Q: The target is acylphosphatase from Chitiniphilus: MIARKLRIHGRVQGVGFRYSAWLEAKRLQVAGWVRNRRDGSVELYLLGEADAVAQLEDWAHRGPNAAYVENVEAEDSDIEDCAGFAERPTV

The starting binder is a nanobody, numbered sequentially along the chain: EVQLVESGGGQVETGGSLRLSCQASGSTFSDYSMAWFRQRPGKEREFVATIFRYHNAITYGSSVKGRFTISRDNAKSTVYLQMNSLKPEDTAVYYCYAFQDYEKSWGQGTQVTVSS

Computed backbone of the complex, before any changes:
Amino acid sequence: MIARKLRIHGRVQGVGFRYSAWLEAKRLQVAGWVRNRRDGSVELYLLGEADAVAQLEDWAHRGPNAAYVENVEAEDSDIEDCAGFAERPTV
Amino acid sequence: EVQLVESGGGQVETGGSLRLSCQASGSTFSDYSMAWFRQRPGKEREFVATIFRYHNAITYGSSVKGRFTISRDNAKSTVYLQMNSLKPEDTAVYYCYAFQDYEKSWGQGTQVTVSS
């Protein structure tokens, strides 16, 4: 189990990114959360098996078809107690 | 199906350097994101570094950032991990990992031992 936090920049809000991330997390059995940031970025917290988290991070470099991802910042994060994958309020 | 063979492991003193290689075969190498993982004694397999198929973006685990460098050579179907400033905590079996969409493949691993 590892935890990673991503900040996704580009045309990534209003394109179904959060919903698509939830679908990918469900498929890969990755827990965590996704939210929009007021600066226009999408933030992901990913908690799961190391290879499953890597696959979701790979998906995040593309996103849903309507998205245009310019940059993904990623870093190791502390493990939070998450049951499943949730959408969180915009900050 | 992609097949992976790691090489370059061995013993080195604290502060030393090693370069790992992972040779891929059986598929079009440029279609895969490539990563290194490691398994320290008594620990779960942990993330080390990824070089993504998308714009060759690179990310590192916090414990190796600034010391390790991942790179790839698509003409040779090879991914590398340059490991500098090695510490005893870096002692592990290092695994090459190739992935795209739902496809994934692991190498057999190569042992790196960093002595005090």

A: All structures and outcomes here are computed predictions and may not reflect real binding.

Q: The first design makes F52T and F99L in the binder. Is predicted binding up, down or flat?

A: Down, by a lot. At the start, F52 in CDR2 lies against target E57, D58 and H61, while F99 in CDR3 covers A54, Q55 and D58 on the same helix. The variant cannot be placed reliably. Removing both rings may leave that helix poorly covered, but their effects are inseparable here.

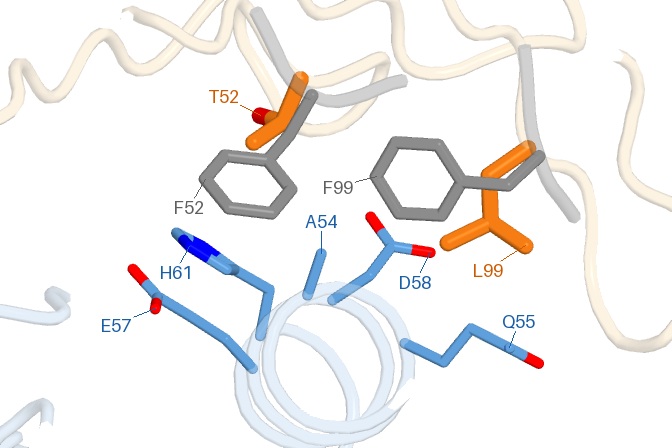
Binder F99L and F52T beside target A54, Q55, E57, D58 and H61, with old side chains gray, new ones orange and target residues blue. In every panel, a dashed line is a polar contact in that particular model; the discussion ignores those that don't recur across predictions.

Q: Is F52P with R53S, Y97L and D101S an expected improvement over the starting design, our reference?

A: No, a big step backward, with no dependable binding position. Besides the F52 ring, it removes R53's salt bridge to target D58 and the Y97 side chain, which rests on target D51 and hydrogen-bonds to Q55. Binder D101 only grazed the target. Any of the larger losses could be responsible.

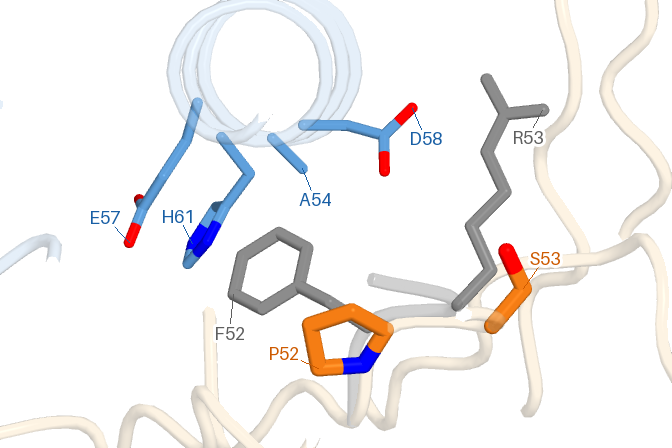
F52P and R53S near target A54, E57, D58 and H61, with the variant overlaid on the earlier pose.

Q: What is predicted for R53N, Y97Q, F99Y and E103L together?

A: Decline, and a steep one. The model finds no convincing arrangement. Asparagine cannot replace R53's positive charge at target D58, glutamine lacks Y97's ring, and F99Y adds a hydroxyl near the helix. Binder E103 hardly reached target Q55. No single mutation can be blamed.

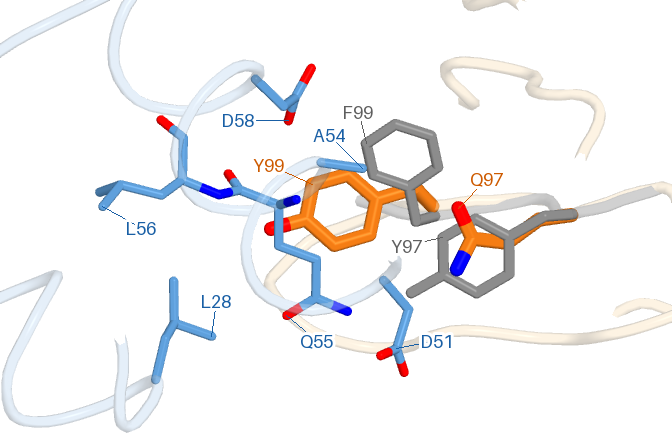
F99Y and Y97Q near target L28, D51, A54, Q55, L56 and D58, with the variant overlaid on the earlier pose.

Q: Any predicted binding penalty from F52M with D101N?

A: Yes, a clear penalty. M52 meets the same target residues as phenylalanine, and N101 remains peripheral. Binder F47 loses target R4 and S62 loosens from D76, despite new contacts from T59 to R4 and Y102 to E24. A flexible chain may seat the binder less well than a flat ring, though D101N could contribute.

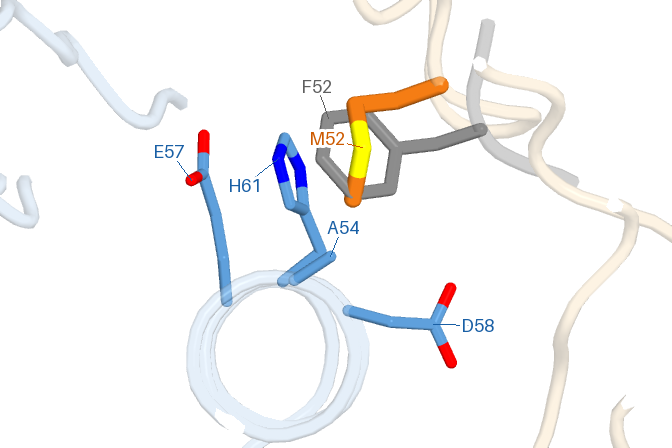
F52M beside target A54, E57, D58 and H61.

Q: Do N56G and Y102G send predicted binding up, down or flat?

A: Up, and this design becomes the reference. Position 56 in CDR2 has no lasting target contact before or after. In CDR3, Y102 leaned on target R27, whereas glycine only brushes Q55. The contacts do not explain the gain; glycine might let either loop settle more comfortably.

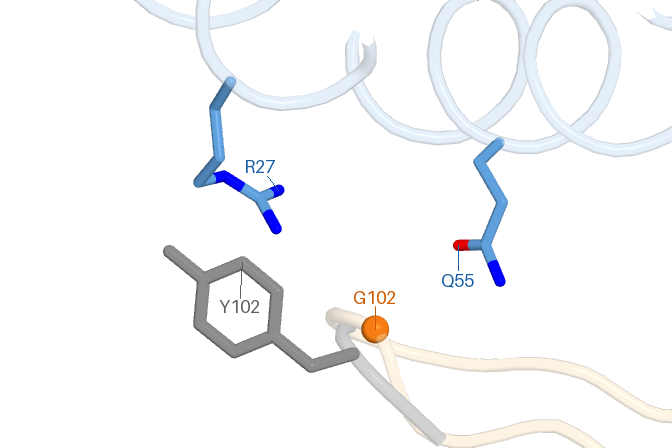
Y102G near target R27 and Q55.

Q: Is H55R predicted to improve on that reference?

A: Yes, an improvement, and it is carried forward. Binder H55 in CDR2 made no stable contact. Arginine hydrogen-bonds to target H61, including its backbone, and to the backbone of V69, while also lying against V69. Its length and hydrogen-bond donors probably let it reach a patch that histidine left unused.

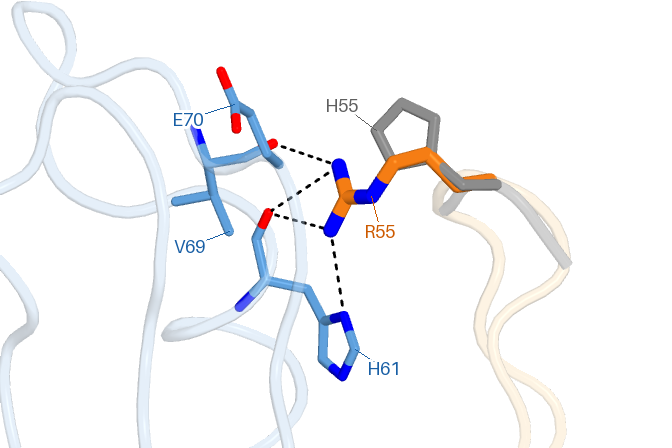
H55R beside target H61, V69 and E70.

Q: What verdict describes the expected effect of Y54R?

A: Decline. Binder Y54 in CDR2 sits against target H61 and R62. Arginine keeps those contacts, and binder F47 gains one with target R4, but the mutation puts a positive charge near R62. Repulsion is a plausible cost.

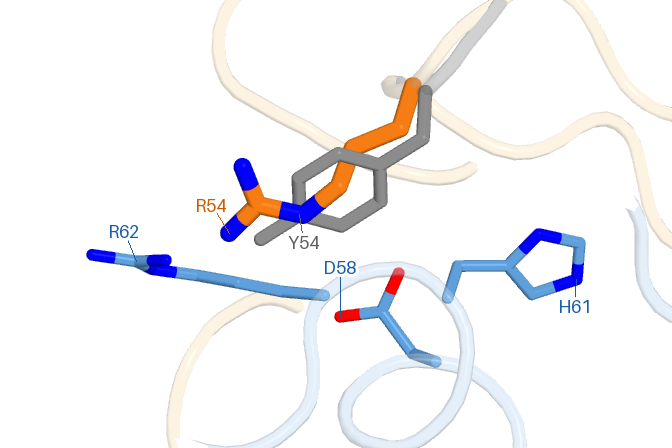
Y54R beside target D58, H61 and R62.

Q: Does the model assign a penalty to R53Y with G102R?

A: Yes, a heavy one, and the placement becomes uncertain. Tyrosine cannot form R53's salt bridge to target D58. In the reference, G102's backbone hydrogen-bonds to target Q55, and arginine there might disturb the loop or repel target R27. Either mutation could be at fault.

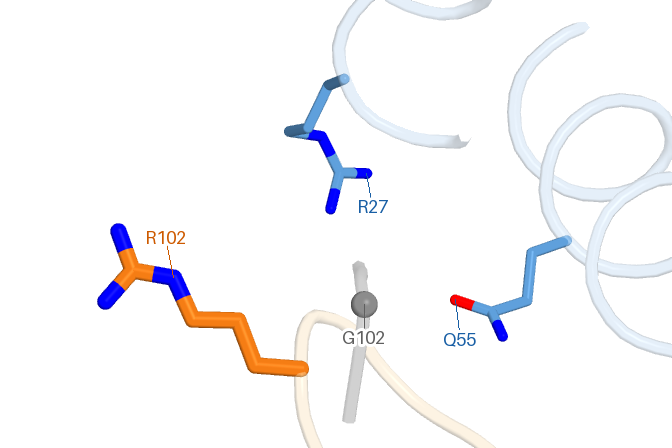
G102R near target R27 and Q55.

Q: Up, down or flat in the prediction for F52Y, R53G, T59S and F99A?

A: Far down, with no trustworthy pose. R53G removes the charge facing target D58, and F99A strips most of the side chain covering A54, Q55 and D58. Those look harsher than adding a hydroxyl to F52 or trimming CDR2's T59, which hydrogen-bonds to target R4, but that is only an inference.

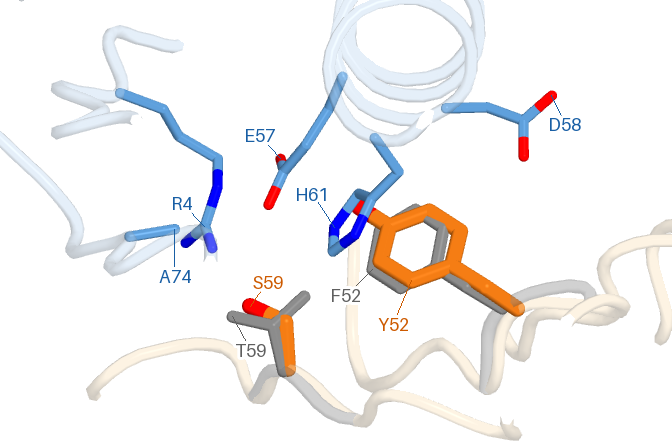
F52Y and T59S near target R4, E57, D58, H61 and A74, with the variant overlaid on the earlier pose.

Q: Is F99L alone an expected improvement over the reference?

A: No, it's on par, so F99 stays. Leucine covers target A54, Q55 and D58 as phenylalanine does. Binder F47 gains contact with target R4, while G102 loses its bond to Q55. Position 99 apparently needs no ring, which points toward F52T as the trouble in the first design.

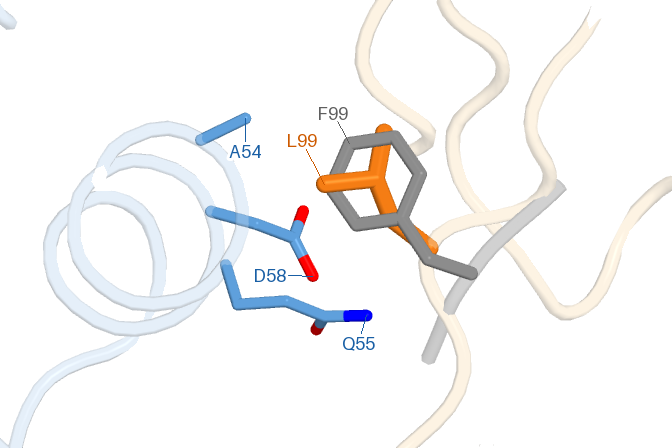
F99L beside target A54, Q55 and D58.

Q: Give the predicted consequence of T59V.

A: Decline, a large one. Valine is about threonine's size and still touches target R4, but has no hydroxyl to hydrogen-bond with it. Binder R55 also loses target V69, and binder D101 ends up near the like-charged D58. The hydroxyl probably helps hold CDR2 in position.

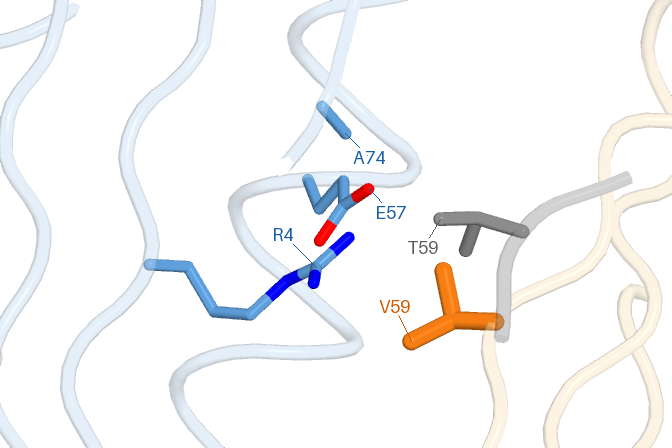
T59V beside target R4, E57 and A74.

Q: Any expected penalty from F52Y, Y54R, Y97F and F99M together?

A: None, and no bonus either, so the reference stands. Y52 keeps the ring contacts and adds a hydrogen bond to target E57. R54 again sits near target R62, F97 keeps D51 but loses the bond to Q55, and M99 covers the same patch as before. Binder R53's salt bridge also disappears, while K104 gains contact with target Q55. Since Y54R alone is unfavorable, something here may offset it, perhaps Y52's new bond.

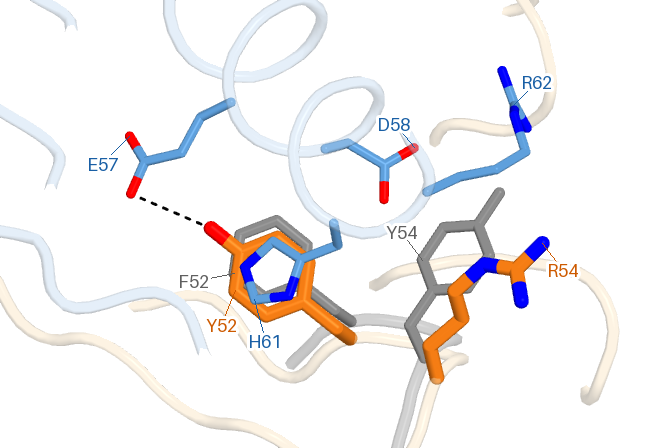
F52Y and Y54R beside target E57, D58, H61 and R62.

Q: Is modelled binding up, down or flat with G102Q and E103Q?

A: Flat, and neither is kept. Both CDR3 positions had backbone hydrogen bonds to target Q55. Now Q102 rests against target R27 and Q103 has no consistent partner. This edge of the interface seems tolerant, and position 102 need not be glycine.

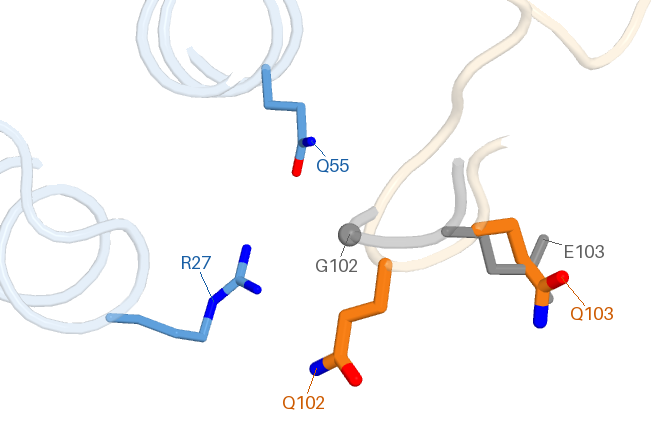
G102Q and E103Q near target R27 and Q55.

Q: Does F52L improve on the reference in the prediction?

A: No, it's a major step backward, and the binder finds no reliable placement. Leucine is hydrophobic too, but lacks the broad face that F52 lays across target E57, D58 and H61. Together with the methionine and tyrosine designs, this suggests that position 52 needs an aromatic ring.

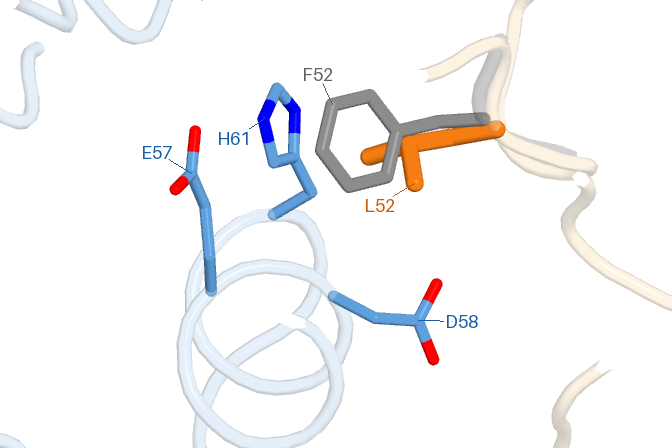
F52L near target E57, D58 and H61.

Q: A verdict on the computed effect of Y97T with K104H?

A: Decline, and a sharp one. T97 no longer holds target D51 or Q55. H104 in CDR3 touches both and hydrogen-bonds to Q55, but gives up lysine's salt bridge to D51. Binder G102 loses its bond to Q55 too. The new contacts apparently cannot replace the ring and the charge, though their separate costs are unknown.

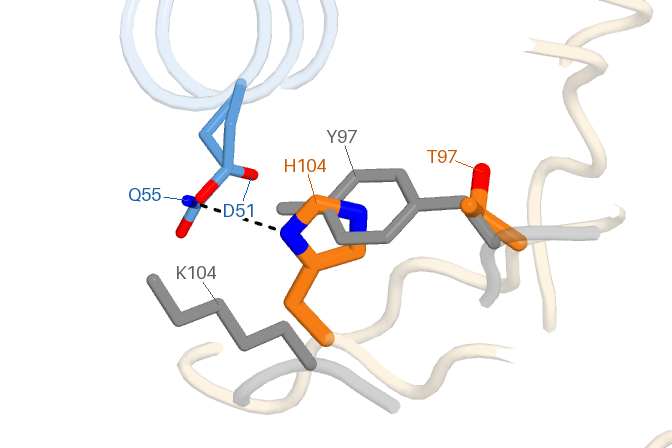
K104H and Y97T near target D51 and Q55.

Q: Is a binding penalty predicted for S33N?

A: Yes, a large one. S33 in CDR1 hydrogen-bonds to target D58, and asparagine keeps that bond while pressing against D58. However, binder F37 loses target D51, R55 loses V69, and D101 comes near D58's negative charge. The bigger side chain may push the binder out of its fit.

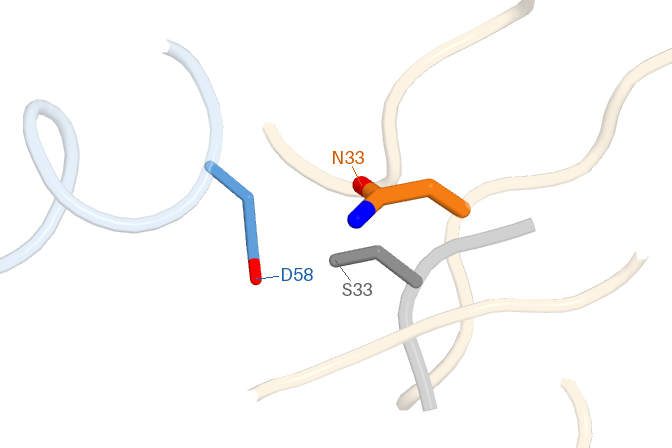
S33N beside target D58.

Q: Do I58T, F99M, Q100N and D101G move predicted binding up, down or flat?

A: Up, and all four enter the reference. Binder T58 and N100 make no persistent contacts, and their predecessors made little or none. M99 keeps target A54, Q55 and D58. G101 forms a backbone hydrogen bond to target R27, and binder F47 gains R4, although G102 loses its bond to Q55. The new bond and the removal of an acid near target D58 could both help, but no mutation is isolated.

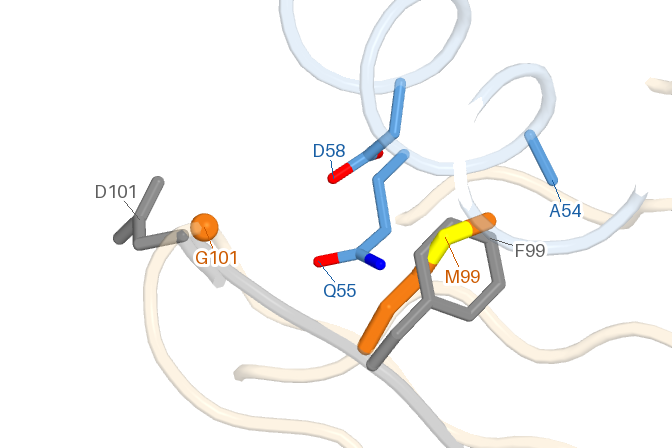
F99M and D101G near target A54, Q55 and D58.

Q: Is S33D with R55S, T59R and Y97I an expected improvement?

A: No, a long step backward, in a different pose. D33 replaces a hydrogen bond to target D58 with a like charge. S55 bonds to D58 and touches H61, but loses V69. R59 gives up target R4 and merely skims A50, D51 and A54, while I97 loses its contacts. Several anchors probably fail together.

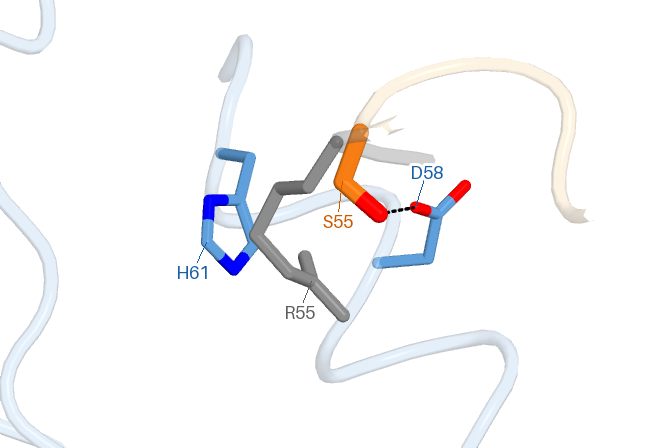
R55S near target D58 and H61, with the old binder overlaid on the new pose.

Q: What is the predicted consequence of S33G?

A: Decline, again large. Glycine has no hydroxyl to bond with target D58 and scarcely reaches it. Since asparagine also fares badly, position 33 seems to need both small size and a hydrogen-bond donor.

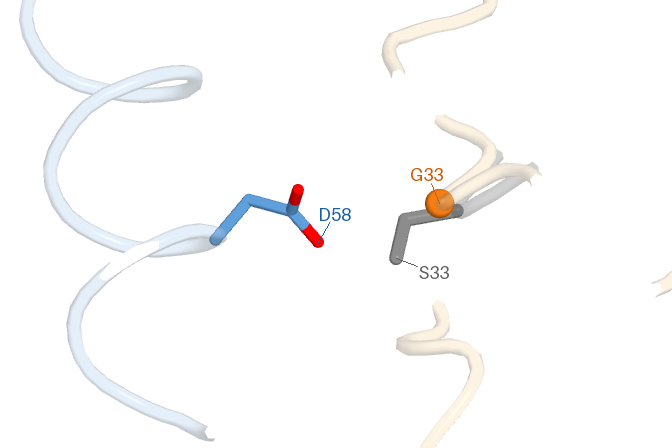
S33G near target D58.

Q: Which design is best overall?

A: The one carrying H55R, N56G, I58T, F99M, Q100N, D101G and Y102G. It is predicted to bind far better than the start, with a confidently modelled interface: EVQLVESGGGQVETGGSLRLSCQASGSTFSDYSMAWFRQRPGKEREFVATIFRYRGATTYGSSVKGRFTISRDNAKSTVYLQMNSLKPEDTAVYYCYAMNGGEKSWGQGTQVTVSS

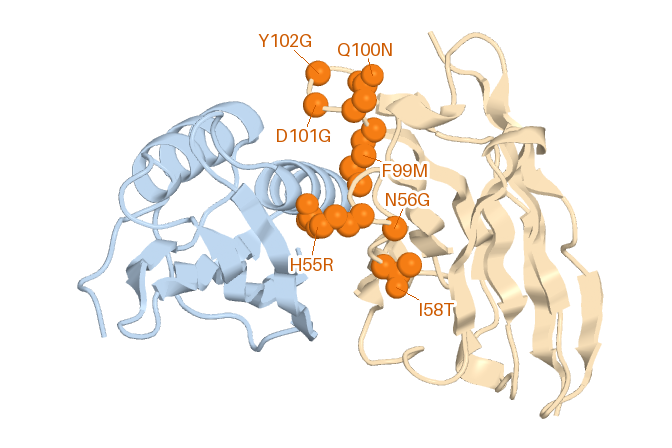
The whole final complex, with the target pale blue, the binder pale orange and side chains that differ from the start as orange spheres.

Q: What does this target want from a binder?

A: The predictions favor close coverage of the target helix from A50 to R62. Around target D58, they favor a small hydroxyl at binder 33, an aromatic ring at 52 and a sizeable hydrophobic residue at 99, where phenylalanine, leucine and methionine all serve. Arginine at 53 supplies a salt bridge; every design replacing it fares badly, though always alongside other mutations.

Toward target D51, the better designs keep a ring at binder 97 and lysine at 104, supported by framework F37 and W106. On the flanks, the predictions favor binder R55 reaching target H61 and V69, and T59 bonding to R4, while framework S62 holds D76. Glycines at binder 101 and 102 are compatible with the best result but not shown to be essential.

The predictions argue against a nonaromatic residue at binder 52, enlarging or removing the serine side chain at 33, and losing the hydroxyl at 59. They also suggest avoiding positive charge beside target R62 and negative charge beside D58.